# Side-chain changes in a minibinder against a FlgN family protein

The surface covered by the binder is a largely helical face of a FlgN family protein from Micrococcales, where aliphatic side chains lie among charged and polar ones. The starting binder had 63 residues and met this face mainly through two helices.

Target sequence: MGANELSIQLWRERELLEMLLFKLDEQQLLLAAGRSQWIQFAAREIDQVLDRLRGAGLARTVEVATVAEEWGAPDATTIRELIAHAPEGAWQEVFADHLRALTKLAAEVEQMRDANAEQLSGVLRATQETIAALGHDTGEYTTKGDRARDDAARIIDTEM

Starting binder sequence: DDDDDDDDDEEKERRKKELLKLAISLVRYLIKNGGTPEEIKQVIDIVFSLFPLFDFDDIFDDI

Computed backbone of the complex, before any changes:
């Protein structure tokens, strides 16, 4: 039955999200401690977990479609929609618990991602300001230096 | 820019390209103006740390 396979897939997805939270927390601690030599390793680990999450999301989409057909709701494409068509019994509560947990984890991940991105962008901005304050512009003042500072501010603003 | 789902992916790729362009500009500036290898490495590491964070937005859009 597809519902069992979907539940197993959702447990795996929850575990991957918890791992992602851990890696984001590690990245934040490394940034706060000024451990620049290890920051890139944390970034690679985050990217690896994201790749696994993308694969898990695709698998979830396939399994949702399977369960949707089995439950007579072929138009349902999300867990939330699937729950509305669950037969009376255990599966409704099981998937409601998964949905609650995944929603909470996704919000926590997004919040920590935003905090880390802000800290990283702040380091770039501080580097650019330090360069300008030291007078690295003397004798070679051109639009290139100004353009690089402008690009950083624009990118950082759109990211935030 | 005119596709909603492709807008997210296209925007992320545009931001990655702009971030890489910024990184190259900052590194070249540091080299020309006596920046240390540590300063240059820090810019590179920060830029590459931002790349994966651009990819989060759509992980759970359709739960």
């Amino acid at each position: 039955m597809g519902a069992n396979e979907l539940s197993i897939q959702l447990w795996r997805e929850r575990e991957l999200l918890e791992m992602l939270l851990f890696k984001l927390d590690e990245q934040q601690l490394l940034l706060a401690a000024g451990r620049s030599q290890w920051i890139q390793f944390a970034a690679r680990e985050i990217d690896q977990v994201l790749d696994r999450l993308r694969g898990a999301g695709l698998a979830r989409t396939v399994e949702v479609a399977t369960v949707a057909e089995e439950w007579g709701a072929p138009d349902a494409t999300t867990i939330r929609e699937l729950i509305a068509h669950a037969p009376e019994g255990a599966w409704q509560e099981v998937f409601a618990d998964h949905l609650r947990a995944l929603t909470k984890l996704a919000a926590e991940v997004e919040q920590m991602r935003d905090a880390n991105a802000e800290q990283l962008s702040g380091v770039l901005r501080a580097t650019q300001e330090t360069i300008a304050a030291l007078g690295h512009d003397t004798g070679e003042y051109t639009t290139k230096g100004d353009r690089a500072r402008d690009d950083a501010a624009r990118i950082i603003d759109t990211e935030m | 820019d005119d596709d909603d789902d492709d807008d997210d992916d296209e925007e992320k790729e545009r931001r990655k390209k702009e971030l890489l362009k910024l990184a190259i500009s900052l590194v070249r500036y540091l080299i020309k103006n006596g920046g240390t290898p540590e300063e240059i490495k820090q810019v590179i590491d920060i830029v590459f740390s931002l790349f994966p964070l651009f990819d989060f937005d759509d992980i759970f859009d359709d739960i």

All structures and binding outcomes here were computed, and none was measured. Each trial altered the best design so far, called the reference, and was compared with it. Changes always refer to the binder.

## Helix 2 and the facing side of helix 1

Trial 1 made the changes L53I/F60Y. Binder Leu53 had rested against target Arg113, Asn116 and Ala117, with a backbone hydrogen bond to Arg113, while Phe60 touched target Leu17 and Ala106. For this variant, the predicted affinity declined. The binder shifted, and Ile53 lay against target Leu20, Leu24, Ile46, Leu50 and Arg113, while Tyr60 added target Leu53 and Leu102. These extra contacts may not have offset the lost hydrogen bond and the packing lost around target Val123, Leu124 and Ile131.

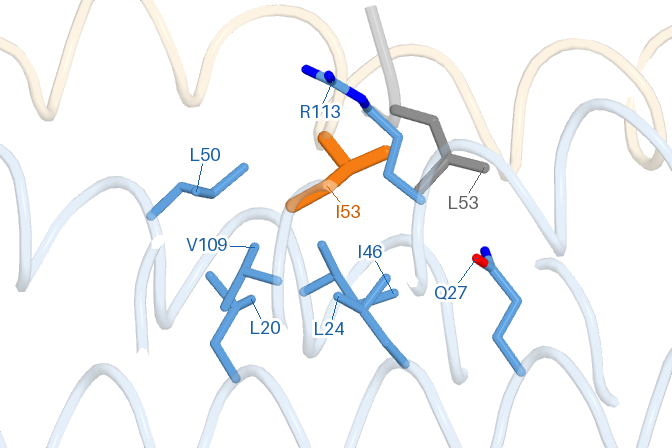
L53I near target Leu20, Leu24, Ile46, Leu50 and Arg113, with the old side chain in gray, the new one in orange and target residues in blue. Only one of the repeated predictions is pictured each time, with dashes for its possible hydrogen bonds; the description keeps to bonds found in a majority of the models.

Trial 2 introduced L19Y/F54R. Binder Leu19 had only grazed target Leu124 and Ile155, and Phe54 had no consistent partner. Carrying both changes, the design was probably a weaker binder than the reference. Tyr19 met target Ile155, and Arg54 formed a hydrogen bond to target Ser121 and a salt bridge with Glu159. Binder Lys12 also came near target Arg54, a possible repulsion that may have outweighed these gains.

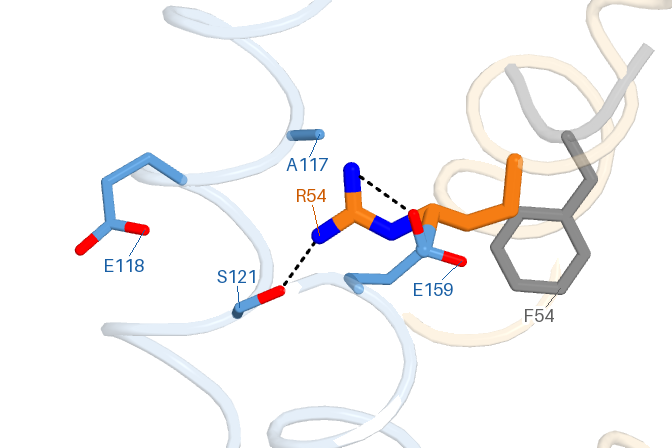
F54R with target Ala117, Glu118, Ser121 and Glu159.

Trial 3 combined L30M/K41A. Binder Leu30 had leaned on target Ile131, and Lys41 had brushed target Ser36 and Gln37. The model expected binding to hold. Met30 touched target Thr127 and Ile131 only lightly, and Ala41 made no lasting contact, suggesting some tolerance at both positions.

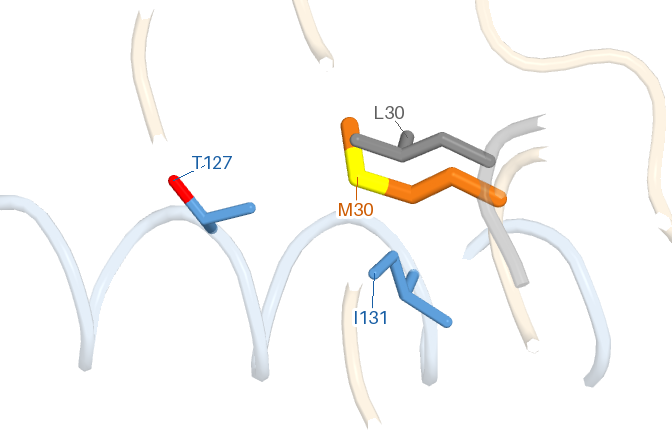
L30M beside target Thr127 and Ile131.

Trial 4 replaced two aromatic residues through F56V/F60L. Binder Phe56 had reached target Leu20, Leu24, Ile46, Leu50, Val109 and Arg113, and Phe60 lay on target Leu17 and Ala106. Versus the reference, the variant was predicted to bind better, and it became the new reference. Val56 kept only target Leu50 and Arg113, while Leu60 settled against target Ala106, Val109 and Glu110. Smaller aliphatic groups may have seated the helix more comfortably, although the two changes could not be separated.

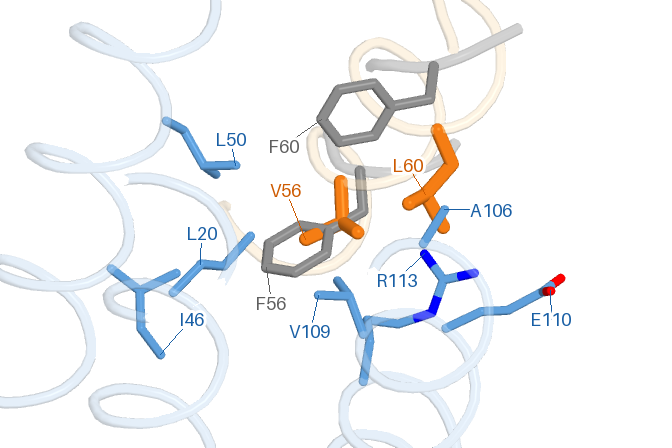
F56V/F60L among target Leu20, Ile46, Leu50, Ala106, Val109, Glu110 and Arg113.

Trial 5 tested S49M/P52F, where binder Ser49 had touched target Leu120 and Pro52 had touched target Asp47. Introduced into the binder, the pair compromised the predicted affinity. Met49 extended to target Gln27, Ile39, Ala42 and Ala43, and Phe52 also reached Ala43, but helix 1 lost contacts with target Ala152 and Glu159. Two larger side chains converging on one patch may have crowded it.

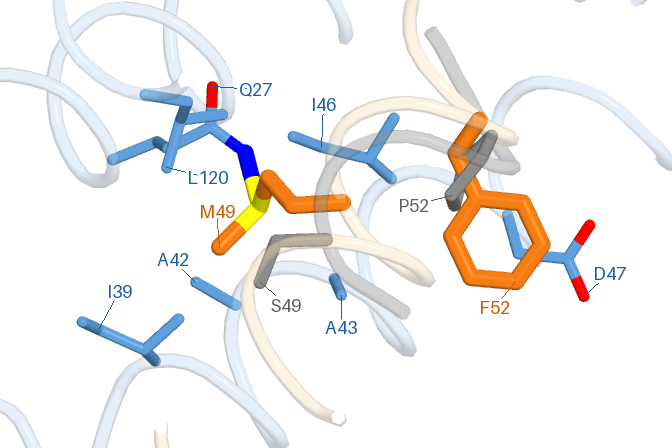
S49M/P52F with target Gln27, Ile39, Ala43, Asp47 and Leu120.

Trial 6 made L26Y/L60W. Binder Leu26 had sat against target Gln128, and Leu60 against target Ala106, Val109 and Glu110. For this variant, the computed affinity dropped sharply. The binder adopted a different pose, with Tyr26 on target Leu124 and Thr127 and Trp60 on target Leu17 and Ala106. One or both rings were probably too bulky for the previous arrangement.

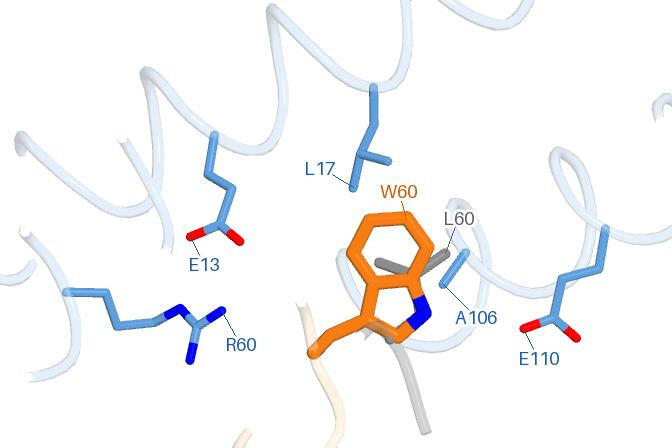
L60W near target Leu17, Ala106 and Glu110, with the old binder laid onto the new pose.

Trial 7 paired D57N/L60M. Binder Asp57 had formed a salt bridge with target Arg113, one turn from Leu60 and its patch around target Val109. Carrying these changes, the design was probably a much weaker binder. The pose shifted, neutral Asn57 only skimmed target Glu110 and Arg113, and Met60 lay on target Leu17, Leu102 and Ala106. Losing the charge pair was a plausible cause, but the methionine may have contributed.

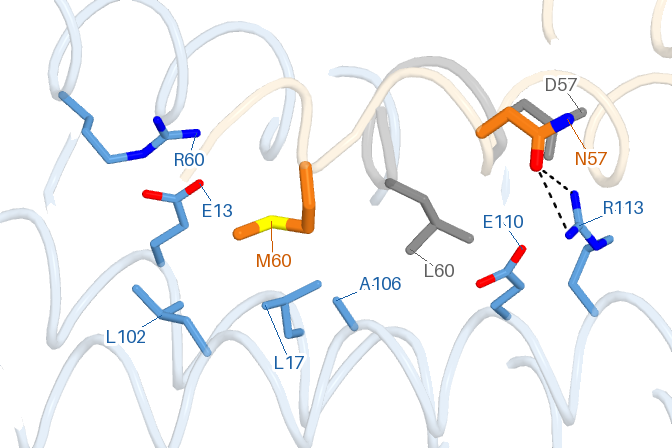
D57N/L60M with target Leu17, Leu102, Ala106, Glu110 and Arg113.

Trial 8 introduced L30A/D45Q, at binder residues that had contacted target Ile131 and Ile39, respectively. The model expected binding to fall steeply. In a shifted pose, Ala30 had no stable partner and Gln45 scarcely reached target Gln40. Alanine may have been too short to provide the hydrophobic cover that leucine or methionine offered, though the change at 45 could share responsibility.

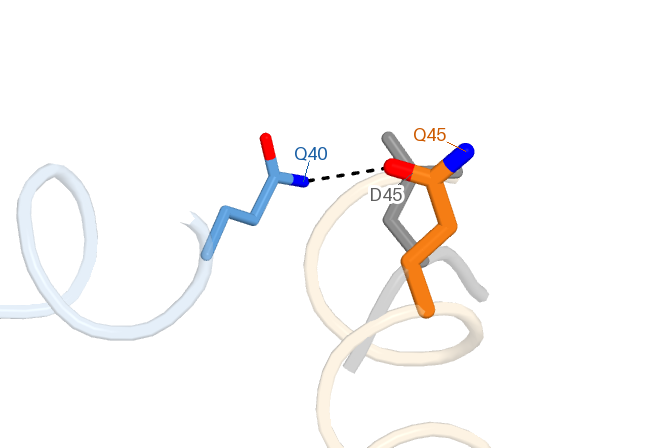
D45Q beside target Gln40, with the old binder laid onto the new pose.

## The middle of helix 2

Trial 9 made L53I alone, altering the binder leucine that lay on target Arg113, Asn116 and Ala117. Versus the reference, it was predicted to bind far worse, and no reliable pose emerged. Because the two residues are isomers, shape was the likely issue: isoleucine branches next to the backbone and may fit this spot poorly. The same change could therefore have accounted for the decline in trial 1.

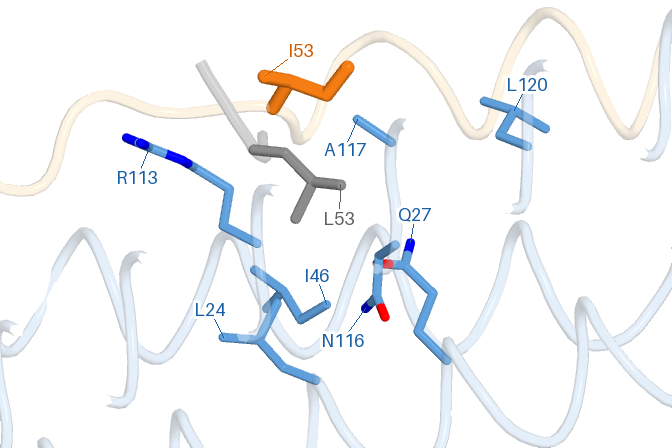
L53I near target Leu24, Ile46, Arg113, Asn116, Ala117 and Leu120.

Trial 10 tested P52V, at the binder proline that touched target Asp47. Introduced alone, it improved the predicted affinity and was carried forward. Val52 contacted target Ile46 as well as Asp47. Binder Phe48 gained target Ala43, binder Asp45 a hydrogen bond to target Gln40, and binder Asp58 a salt bridge with target Arg54. Valine restores the backbone amide hydrogen that proline lacks, so a more regular helix may have accompanied the added hydrophobic contact.

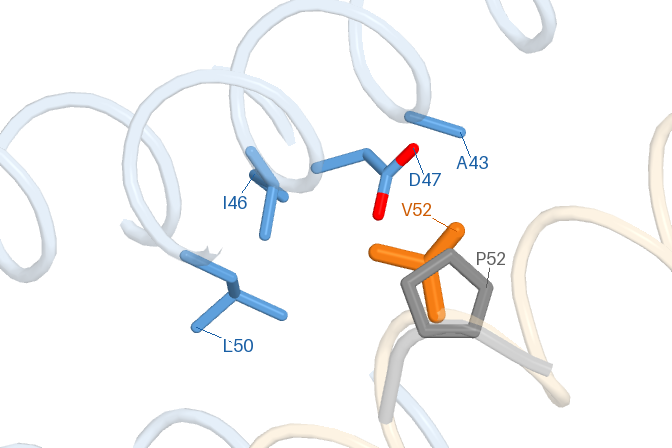
P52V with target Ala43, Ile46, Asp47 and Leu50.

## Interface margins and the length of helix 2

Trial 11 made K41Q, where binder Lys41 had only brushed target Gln40. For this variant, the predicted affinity held steady, and the reference was kept. Gln41 made the same faint contact, implying that charge mattered little at this margin.

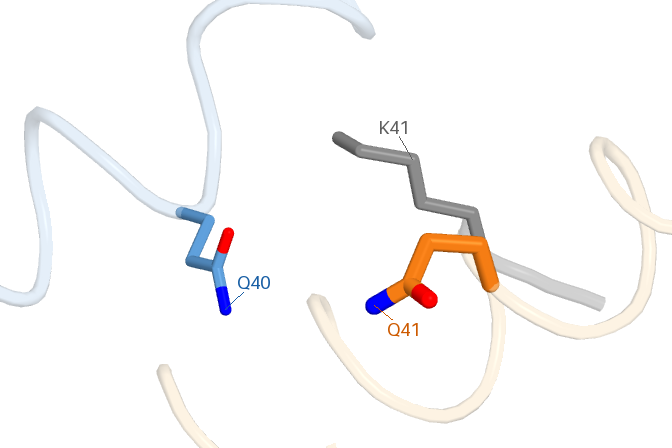
K41Q next to target Gln40.

Trial 12 combined L50E/L60I. Binder Leu50 had covered target Ala117 and Leu120, and Leu60 had covered target Ala106, Val109 and Glu110. Carrying the pair, the design was probably a far weaker binder. The model could not place it with confidence, so the explanation remained tentative: a carboxylate would be costly to bury on a nonpolar patch, and isoleucine may also have fitted poorly at 60.

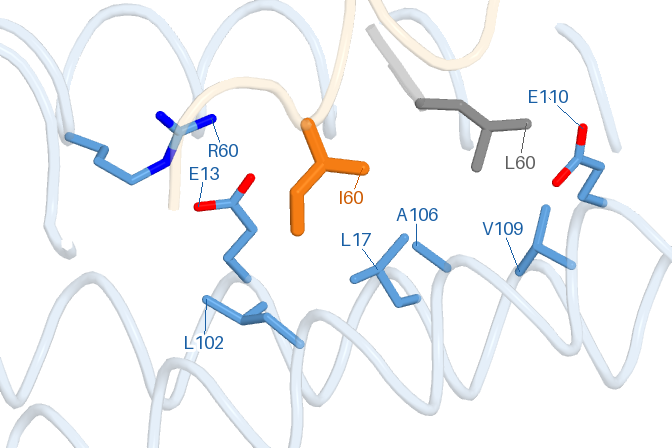
L60I near target Leu17, Ala106, Val109 and Glu110, with the variant laid onto the earlier design's pose.

Trial 13 introduced E11L/V52P. Binder Glu11 had no regular contact with the target, whereas Val52 met target Ile46 and Asp47. The model expected a large fall in binding. Leu11 likewise found no partner, and Pro52 touched target Ala43, Ile46 and Asp47. However, the pose shifted, and binder Phe48, Leu50 and Asp58 lost contacts with target Ala43, Ala117 and Arg54, respectively. Read with trial 10, this pointed to proline as the likelier cause.

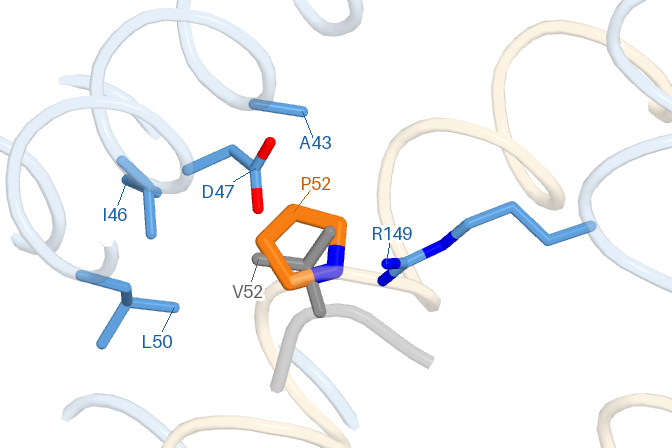
V52P among target Ala43, Ile46, Asp47, Leu50 and Arg149.

Trial 14 made Y29K/S49A, at binder residues lying against target Ile131 and Leu120, respectively. Versus the reference, the variant was predicted to bind better, and both changes were adopted. Each new residue kept the same partner, while the hydrogen bond and salt bridge gained in trial 10 disappeared, so the contacts did not explain the improvement. Alanine favors helices and may suit a leucine neighbor better than serine does, but neither change was tested alone.

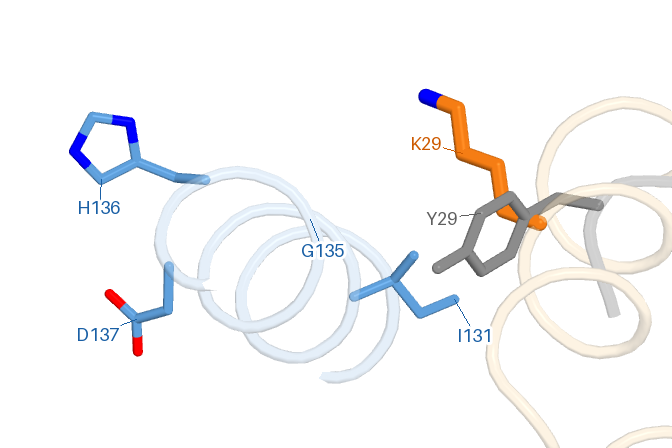
Y29K with target Ile131, Gly135, His136 and Asp137.

## Helix 2 from position 42 to 52

Trial 15 tested D45N/L50F. Binder Asp45 had touched target Ile39 and Gln40, and Leu50 had touched target Ala117 and Leu120. Introduced into the binder, the pair left the predicted affinity about the same, and the reference stood. Asn45 kept target Gln40, and Phe50 spread over target Leu120, Ser121 and Leu124. This nonpolar packing may have balanced the loss of the backbone hydrogen bond from binder Leu53 to target Arg113.

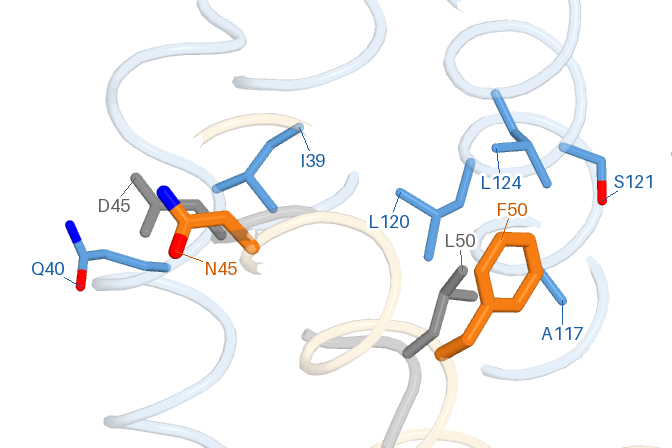
D45N/L50F with target Ile39, Gln40, Ala117, Leu120, Ser121 and Leu124.

Trial 16 made F48Y, at a binder ring resting on target Ala43 and Arg44. For this variant, the computed affinity was essentially unchanged, and it was not adopted. Tyr48 kept both partners, suggesting that the added hydroxyl neither helped nor interfered.

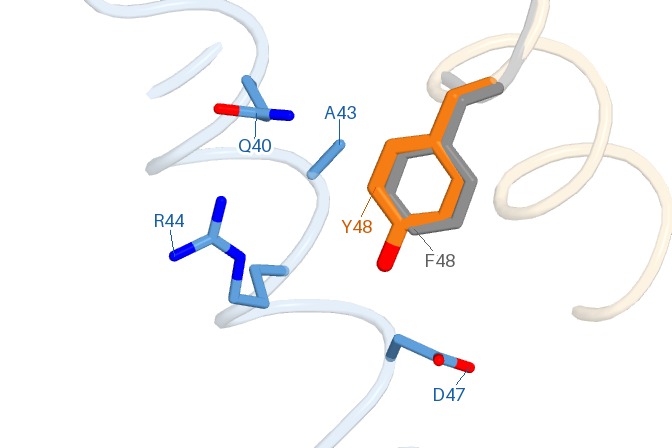
F48Y near target Gln40, Ala43, Arg44 and Asp47.

Trial 17 combined Q42M/V52H. Binder Gln42 had grazed target Ser36 and Val123, and Val52 had met target Ile46 and Asp47. Carrying both, the design probably bound no differently from the reference. Met42 pressed more closely on the same two residues, and His52 traded target Ile46 for Ala43, which binder Phe48 no longer touched. Gains and losses may have cancelled.

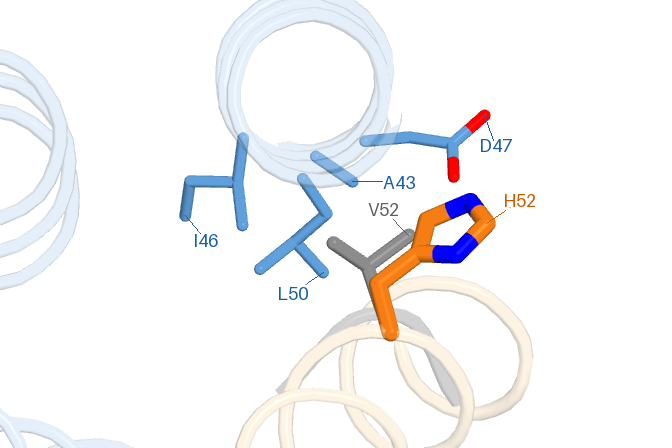
V52H with target Ala43, Ile46, Asp47 and Leu50.

## The assembled interface

The best design came from trial 14 and carried Y29K/S49A/P52V/F56V/F60L. It was predicted to bind far better than the starting design, with a confidently modelled interface.

Final binder sequence: DDDDDDDDDEEKERRKKELLKLAISLVRKLIKNGGTPEEIKQVIDIVFALFVLFDVDDILDDI

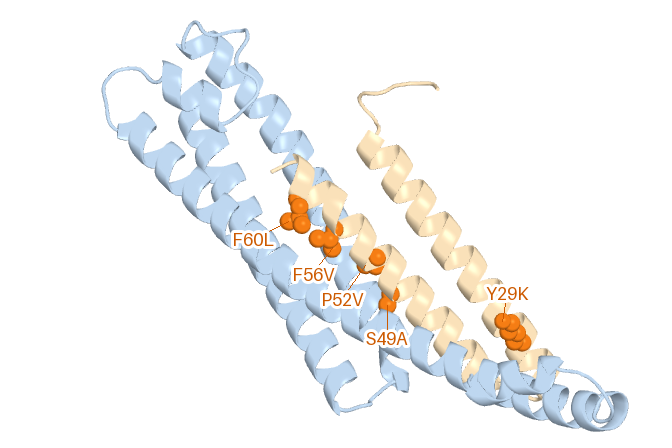
The final complex, with the target in pale blue, the binder in pale orange and the side chains that differ from the start as orange spheres.

The predictions favored a binder whose second helix carried most of the interface with modestly sized nonpolar side chains. Binder Ile46, Ala49 and Leu50 covered the patch around target Leu120, with phenylalanine also tolerated at 50. The clearest single-position preferences were leucine over isoleucine at 53, against target Arg113, Asn116 and Ala117, and valine over proline at 52, against target Ile46 and Asp47. Evidence from paired changes supported Val56 on target Leu50, Leu60 near target Val109, and an acidic residue at 57 opposite target Arg113. On helix 1, it supported Leu26 against target Gln128 and a sizeable nonpolar residue at 30 over target Ile131, with Lys29 alongside. Position 41 was permissive, and 48 accepted either phenylalanine or tyrosine.

Beyond Ile53 and Pro52, the predictions argued against glutamate at 50, alanine at 30, large rings at 26 or 60, and added bulk at 49 and 52 together, although each of these warnings rested on combined changes. Additional contacts alone did not reliably raise the predicted affinity.